The target is an HPt domain-containing protein from Rhodobacterales.

Target sequence: MIDWTRVEELRDEIGADCFDEVVNLFLAEAGDVVTRLRDNPDVSRLAVDLHFLKGGVLNLGFVAVSHLCTEGESLASSGQGDRFDITALVTTYEQSRLAFLTEYQSRLAVRASAG

Starting binder, 94 residues: SLKNVKFSPKMEDFLKSFIDVSVRRVARRPGKEELAILASRVFENAVEKEGLGAFDKLREALEDFKNSGKVSERTFKQLMEAVDKGEEIAEKAQ

Predicted complex (target, then binder):
């Protein structure tokens, strides 16, 4: 579900001191796009929205979401954007977000237990 | 003036995504102080790992966003100031 190797490498590279804030920023902006796709889909914006999601969520290790974004970009680029399963994207994103947040503290030692 | 250091492909992808996310955040919620501070820390840490050439790549990415119309002048100035600040700190630490 989540590519924790990538997440942990990124944390090591950009520093633990700002990583939580970077994660929150990515989740907030990705979540905004997913919510708009769910509530007010706009096929004309689909390729742009999916390109943004793909890059952003891959850095959080959301491999399944990134894969769906790649498929949706391909459909939108060939004029078949109306065939993209937005429901599957939204469901997969929410499942990935919950899996990520469930394990995030224990894996990256954000450590409520250390306090 | 690039150094002999290159970003890894994963770090380059991250920094481009971080800039894109930052642009969207400012467009959606115009408030500059928190994001500028975060951006300065991210850029400084990236240079610590990747070397001083990192700042030229960040400037190129920001200029590309500006030239494509994806970033307002206000947002561009804010993020560019964060890059300049991070570079100044990194150069003094050398």
């Amino acid at each position: 579900m989540i590519d924790w190797t990538r997440v942990e490498e990124l944390r090591d590279e950009i520093g633990a001191d700002c990583f939580d804030e970077v994660v929150n920023l990515f989740l907030a902006e990705a979540g905004d796009v997913v919510t708009r796709l769910r509530d007010n889909p706009d096929v004309s914006r689909l390729a742009v929205d999916l390109h943004f999601l793909k890059g952003g969520v891959l850095n959080l290790g959301f491999v399944a979401v990134s894969h769906l974004c790649t498929e949706g970009e391909s459909l939108a680029s060939s004029g078949q954007g109306d065939r993209f399963d937005i429901t599957a994207l939204v469901t997969t994103y929410e499942q990935s977000r919950l899996a990520f947040l469930t394990e995030y503290q224990s894996r990256l030692a954000v450590r409520a237990s250390a306090g | 003036s690039l150094k002999n250091v290159k970003f890894s492909p994963k770090m380059e992808d991250f920094l481009k995504s971080f800039i894109d996310v930052s642009v969207r955040r400012v467009a959606r919620r115009p408030g500059k102080e928190e994001l500028a501070i975060l951006a300065s820390r991210v850029f400084e840490n990236a240079v610590e790992k990747e070397g001083l050439g990192a700042f030229d790549k960040l400037r190129e990415a920001l200029e590309d966003f500006k030239n494509s119309g994806k970033v307002s002048e206000r947002t561009f100035k804010q993020l560019m100031e964060a890059v300049d600040k991070g570079e100044e700190i990194a150069e003094k630490a050398q």

Everything reported here, the structures as well as the outcomes, is computed; no binding has been measured.

Q: The starting design is the first incumbent, the one to beat. A mutant carries p.Phe14Leu and p.Arg24Lys in the binder's helix 1, with p.Leu35His and p.Arg41Asn in helix 2. Does it beat the incumbent?

A: It comes out far behind in the prediction, so the incumbent stays. In the incumbent, binder Phe14 sits among target Leu10, Ile14, Val22, Phe26 and Asn59, Arg24 rests on target Phe52, and Arg41 pairs with target Asp17. Leu35 makes only marginal contact with target Leu25. The mutant's modelled pose is too uncertain to say what replaces these contacts, so the drop can't be pinned on any one substitution.

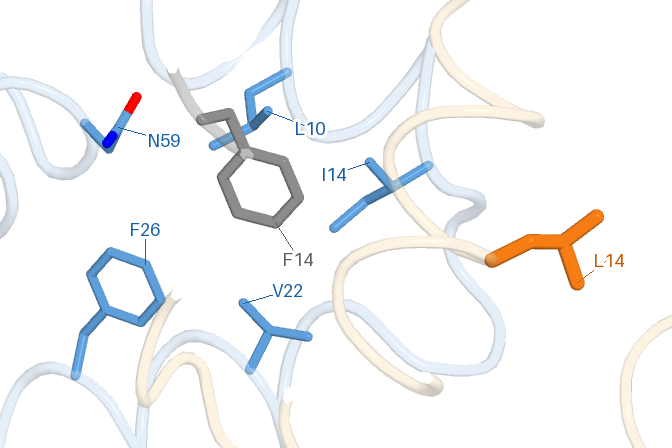
Binder p.Phe14Leu laid onto the earlier design's pose, with the old side chain gray, the new one orange, and target Leu10, Ile14, Val22, Phe26 and Asn59 blue. These views use one predicted model apiece and draw its polar contacts as dashes; the text counts only contacts that most of the models share.

Q: Now p.Met11Phe, p.Ser17Asp and p.Ser22Leu enter helix 1 of the starting design, and p.Glu50Tyr enters helix 2. What would you expect?

A: This mutant comes out ahead in the prediction and becomes the incumbent, all four substitutions included. Binder Phe11 still covers target Glu13 and Ile14, as Met11 did. Asp17 keeps the hydrogen bond to target Asn59 and the contact with Phe26, and adds Gly55. Leu22 remains at the fringe of target Leu25. At position 50, a glutamate facing target Glu13 gives way to a tyrosine that hydrogen-bonds to it; relief of that repulsion may help, though the four changes aren't separated.

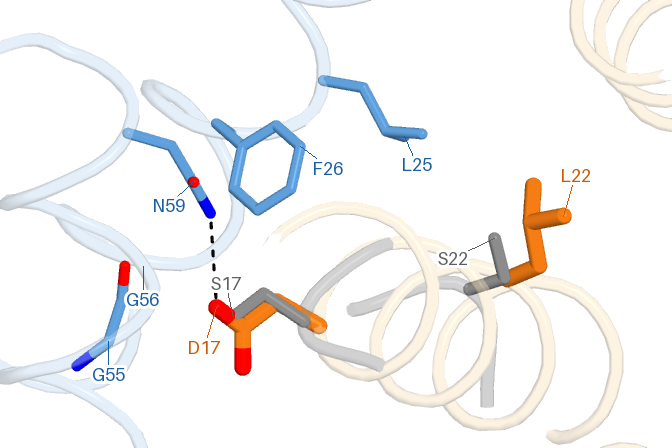
Binder p.Ser17Asp and p.Ser22Leu, with target Leu25, Phe26, Gly55, Gly56 and Asn59.

Q: Position 11 in helix 1 is now phenylalanine. What does p.Phe11Gln do on its own?

A: The mutant comes out behind in the prediction, and Phe11 stays. Glutamine still touches target Glu13 but loses Ile14. With only one substitution, the result belongs to this position: a polar side chain probably suits the greasy Ile14 less well than an aromatic ring.

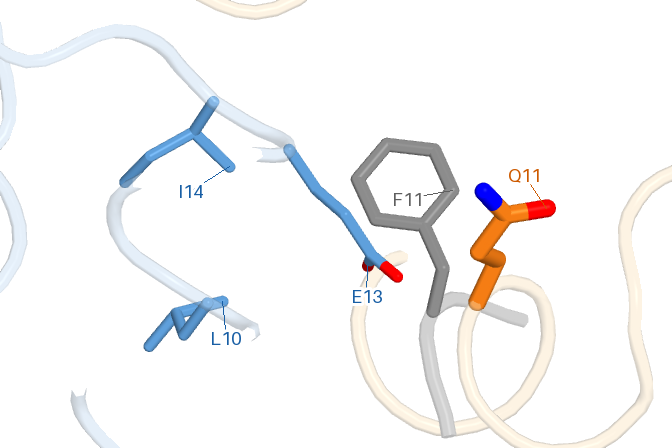
Binder p.Phe11Gln, with target Leu10, Glu13 and Ile14.

Q: Two more substitutions fall in helix 1: p.Asp20Ser and p.Pro30Glu. Does the pair help or hurt?

A: By a wide margin, the pair comes out ahead in the prediction, and both substitutions are carried forward. Asp20 lies against target Phe52, while Ser20 only grazes it; removing a charge from beside an aromatic ring may be part of the gain. Position 30 has no lasting contact before or after. The binder also shifts on the target, bringing Phe11 to target Leu10, Phe18 to Val22 and Leu22 firmly onto Leu25, so the pair's effects can't be divided.

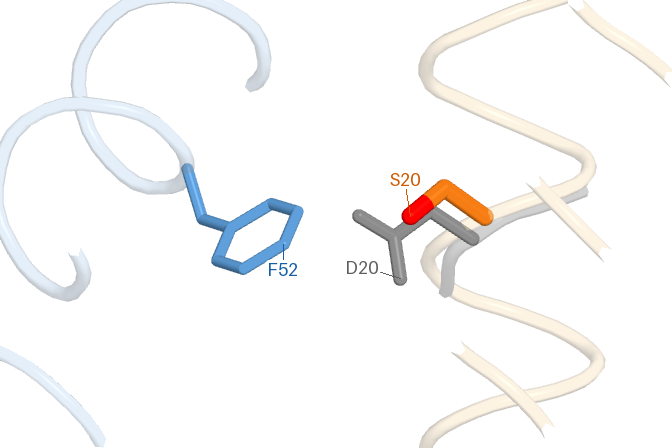
Binder p.Asp20Ser, with target Phe52.

Q: What if p.Arg24Tyr in helix 1 is joined by p.Lys85Glu in helix 4?

A: The mutant comes out behind in the prediction, leaving the incumbent in place. Arg24 bridges to target Glu29 and lies on Phe52. Tyr24 keeps Phe52, adds Val33 and hydrogen-bonds to target Arg36 and Asp49, yet gives up the charge pair. Lys85 pairs with target Glu21, and Glu85 has no steady partner. Losing two positive charges that face target acids likely outweighs the new contacts, though the shares are unknown.

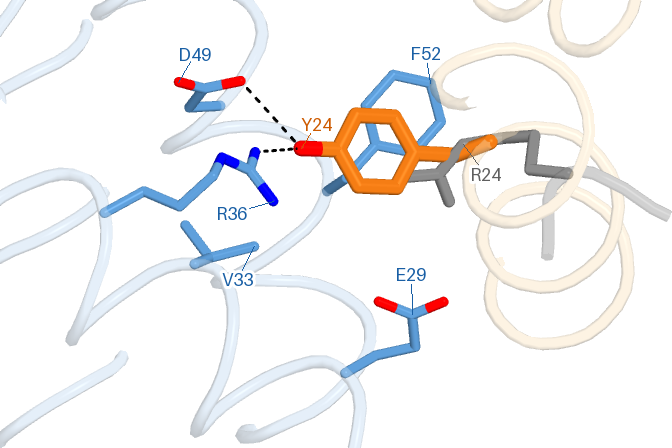
Binder p.Arg24Tyr, with target Glu29, Val33, Arg36, Asp49 and Phe52.

Q: The next mutant looks mild: p.Ser8Thr in the loop before helix 1, and p.Phe14Tyr within that helix. How mild is it?

A: Not mild at all: it comes out far behind in the prediction, and neither substitution is kept. Tyr14 touches the same five target residues as Phe14, namely Leu10, Ile14, Val22, Phe26 and Asn59, and Thr8 stays as peripheral to target Glu13 as Ser8. The contact list hardly explains the size of the drop. One possibility is that tyrosine's added hydroxyl is unwelcome in a mostly greasy pocket.

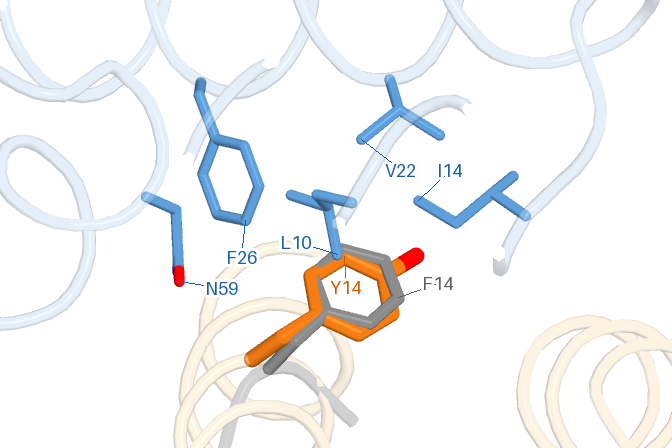
Binder p.Phe14Tyr, with target Leu10, Ile14, Val22, Phe26 and Asn59.

Q: Helix 1 then receives a single substitution, p.Leu22Met. Is one greasy side chain as good as another here?

A: Methionine comes out ahead in the prediction, and the mutant becomes the incumbent. Both side chains rest on target Leu25, so the contacts don't show why Met22 is preferred. They show only that the greasy contact is kept.

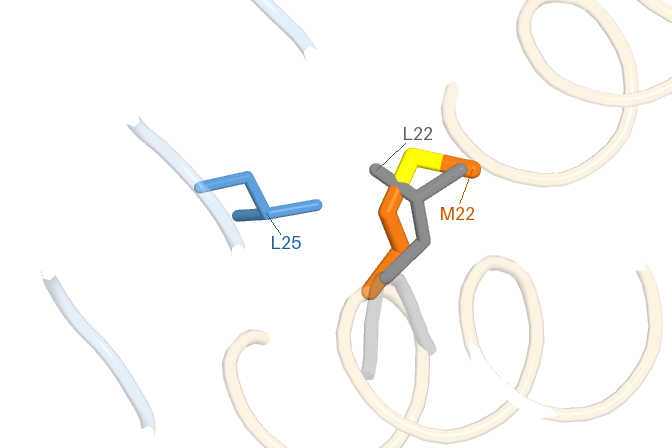
Binder p.Leu22Met, with target Leu25.

Q: Which way do p.Lys10Arg and p.Arg28His, both in helix 1, move the prediction?

A: Far behind the incumbent, which therefore stands. Arg10 keeps the salt bridge to target Glu9 but now crowds target Arg6, a like charge. Arg28 gives up its salt bridge to target Glu29, and His28 only brushes Arg36, Arg45 and Asp49. The lost charge pair is a reasonable suspect, but the two substitutions arrive together.

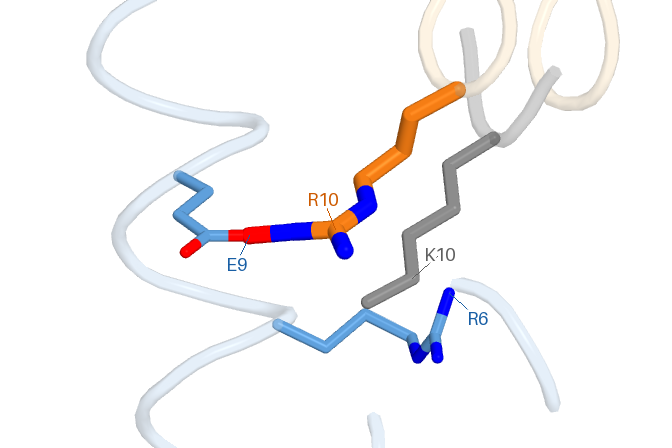
Binder p.Lys10Arg, with target Arg6 and Glu9.

Q: Suppose position 28 in helix 1 turns greasy, p.Arg28Met, while helix 2 takes p.Ile37Leu. Better or worse?

A: This mutant, too, comes out behind in the prediction, and neither change is adopted. Met28 finds no steady partner on the target, whereas Arg28 pairs with Glu29. Leu37 holds target Phe52 much as Ile37 does. An uncharged side chain cannot replace the salt bridge, which may account for the loss.

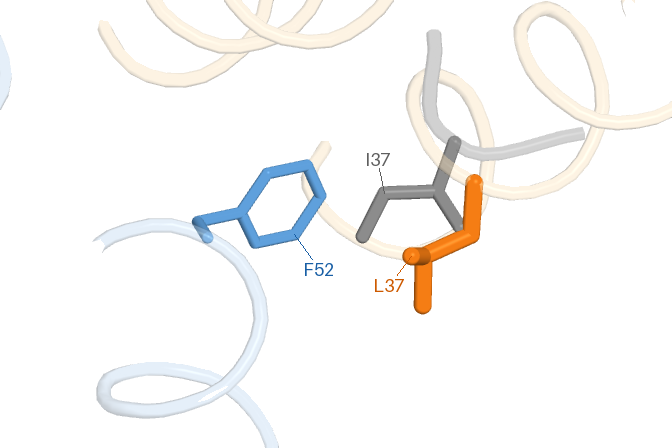
Binder p.Ile37Leu, with target Phe52.

Q: What does p.Lys10Leu in helix 1 do by itself?

A: It comes out level with the incumbent in the prediction, and Lys10 is retained. Leu10 trades the salt bridge with target Glu9 for contact with target Arg6, Glu9 and Leu10. Greasy contact may roughly repay the lost charge pair, while binder Ile89 lets go of target Ile14.

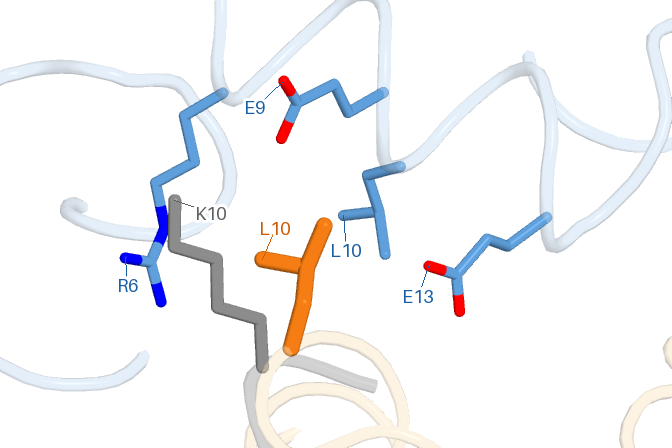
Binder p.Lys10Leu, with target Arg6, Glu9, Leu10 and Glu13.

Q: Here is a greasier mutant: p.Phe14Leu and p.Asp17Leu in helix 1, p.Ile89Phe and p.Ala93Gln in helix 4. Does it gain?

A: No; it comes out far behind in the prediction and is dropped. Leu14 loses target Leu10, Phe26 and Asn59, keeping Ile14 and Val22 and adding Phe19. Leu17 gains Val22 and Gly56 but loses the hydrogen bond to Asn59. Phe89 moves from target Ile14 to Cys18 and Val22, and Gln93 reaches Ile14. The whole pose shifts. Leucine may be too small to fill phenylalanine's place at 14, but four changes are tangled together.

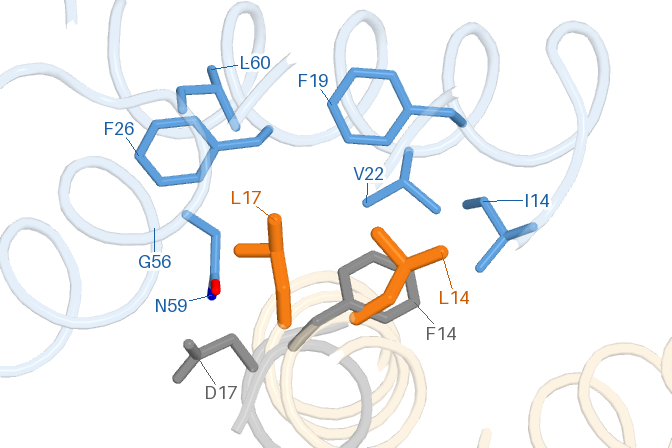
Binder p.Phe14Leu and p.Asp17Leu, with target Ile14, Phe19, Val22, Phe26, Gly56, Asn59 and Leu60.

Q: Consider p.Ser8Ala in the loop with p.Asp17Glu, p.Val21Ala and p.Arg24Met in helix 1. What follows?

A: Again the mutant comes out far behind in the prediction, and the incumbent holds. Ala8 and Glu17 lose hydrogen bonds to target Glu13 and Asn59 respectively. Ala21 keeps target Leu25 and Phe26 but not Glu29, and Met24 keeps Phe52 without the salt bridge to Glu29. The shared theme is lost polar and charged pairing, a likely cause that can't be assigned to one position.

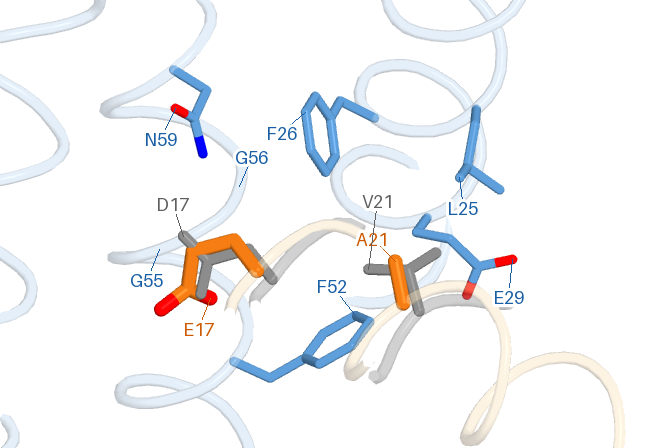
Binder p.Asp17Glu and p.Val21Ala, with target Leu25, Phe26, Glu29, Phe52, Gly55, Gly56 and Asn59.

Q: How does the binder take p.Arg24Glu in helix 1 alongside p.Ile37Val in helix 2?

A: Badly: the mutant comes out far behind in the prediction and goes no further. Glu24 still lies on target Phe52, but where Arg24 pairs with target Glu29, it brings a matching negative charge. Val37, shorter than isoleucine, loses Phe52. Charge reversal is a plausible main cause, though not an isolated one.

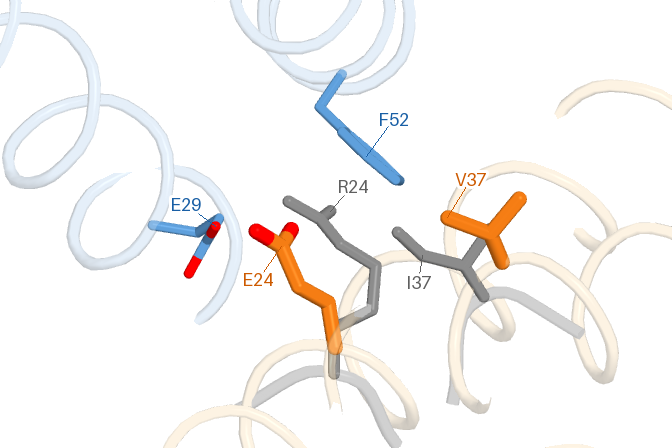
Binder p.Arg24Glu and p.Ile37Val, with target Glu29 and Phe52.

Q: p.Lys10Leu returns, this time with p.Leu52Met in helix 3. Does the company change anything?

A: The mutant comes out level with the incumbent in the prediction, so nothing is carried forward. Leu10 again swaps the salt bridge for contact with target Arg6, Glu9 and Leu10. Position 52 of the binder has no steady contact with either side chain, which fits its seeming lack of effect.

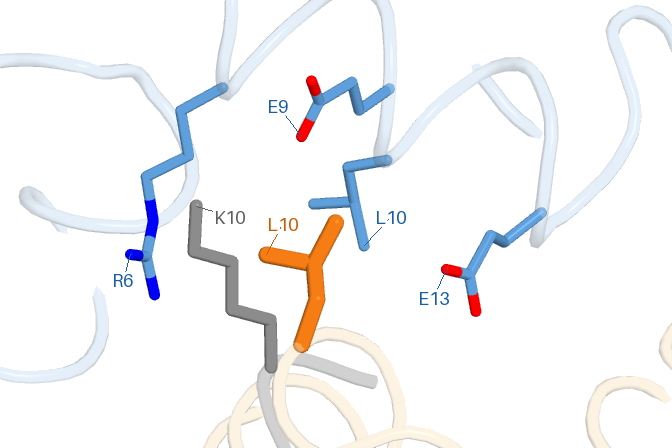
Binder p.Lys10Leu, with target Arg6, Glu9, Leu10 and Glu13.

Q: Helix 1 now takes p.Lys10Asn, p.Asp17Glu and p.Arg24Lys, and helix 4 takes p.Ala93Met. Do these modest swaps add up?

A: They add up to a mutant that comes out far behind in the prediction, and the incumbent is unchanged. Asn10 loses the salt bridge to target Glu9 and has only marginal contacts. Glu17 loses the hydrogen bond to Asn59. Lys24 keeps its charge but not the pairing with Glu29, and sits near target Arg36 and Arg45. Met93 gains Glu13 and Ile14. The lost pairings probably outweigh that gain.

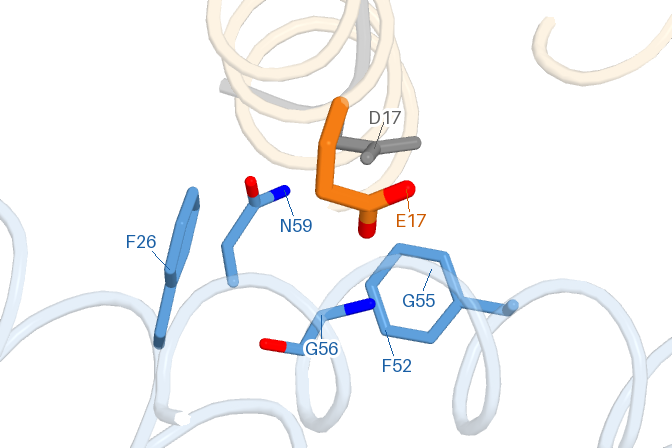
Binder p.Asp17Glu, with target Phe26, Phe52, Gly55, Gly56 and Asn59.

Q: What of p.Ser20Gly and p.Arg24Ala in helix 1, with p.Ile37Tyr in helix 2 and p.Ala93Leu in helix 4?

A: This mutant comes out far behind in the prediction, and the incumbent remains. Tyr37 adds target Val48 and His51 to Phe52, and Leu93 picks up Ile14 and Cys18. Gly20, like Ser20, only skims Phe52. Ala24 still touches Phe52 but cannot form the salt bridge to Glu29, a loss that the added greasy contact apparently doesn't repay.

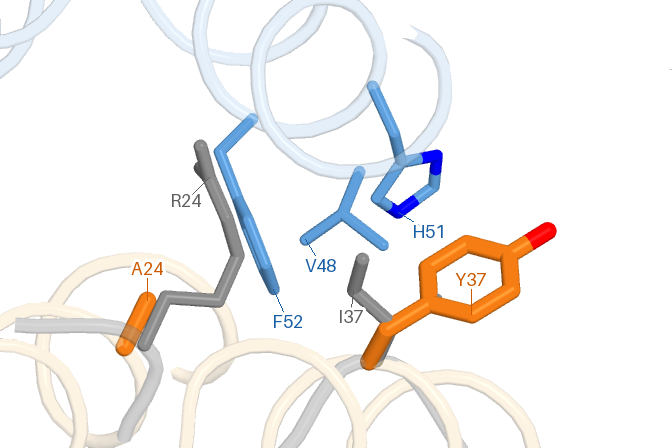
Binder p.Ile37Tyr and p.Arg24Ala, the old binder laid onto the new pose, with target Val48, His51 and Phe52.

The overall best is therefore the mutant that gained p.Leu22Met, and it comes out far ahead of the starting design in the prediction.

Final binder: SLKNVKFSPKFEDFLKDFISVMVRRVARREGKEELAILASRVFENAVEKYGLGAFDKLREALEDFKNSGKVSERTFKQLMEAVDKGEEIAEKAQ

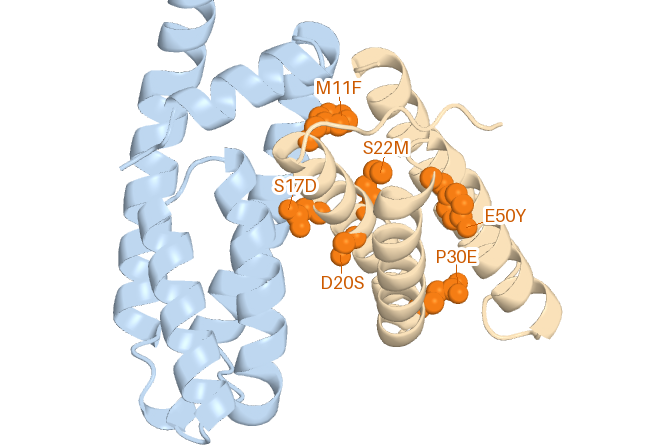
The whole final complex, target pale blue and binder pale orange, with the side chains that differ from the start as orange spheres.

What does this target want from a binder? The predictions favor a helix 1 that is greasy where it meets the target's greasy patch and positively charged where it meets the target's acids. Phe14 is central: leucine and tyrosine there both belong to mutants that fall far behind, though always in company. Position 11 favors phenylalanine over glutamine, and position 22 methionine over leucine, each shown by a single substitution. Phe18 and Val21 extend the greasy face over target Leu25 and Phe26.

Arginine looks best at 24 and 28, where it pairs with target Glu29; every replacement tried comes out behind, but never alone. Lys85 facing target Glu21 follows the same logic, with the same doubt. Position 10 is more forgiving, since lysine and leucine come out level. Asp17, hydrogen-bonded to target Asn59, is favored over glutamate or leucine, again only in combined mutants. Isoleucine at 37 suits target Phe52, and none of its replacements arrives in a better mutant. The predictions advise against putting negative charge near target Glu13, Glu21 or Glu29, and against trading a salt bridge for extra greasy contact without testing the swap alone.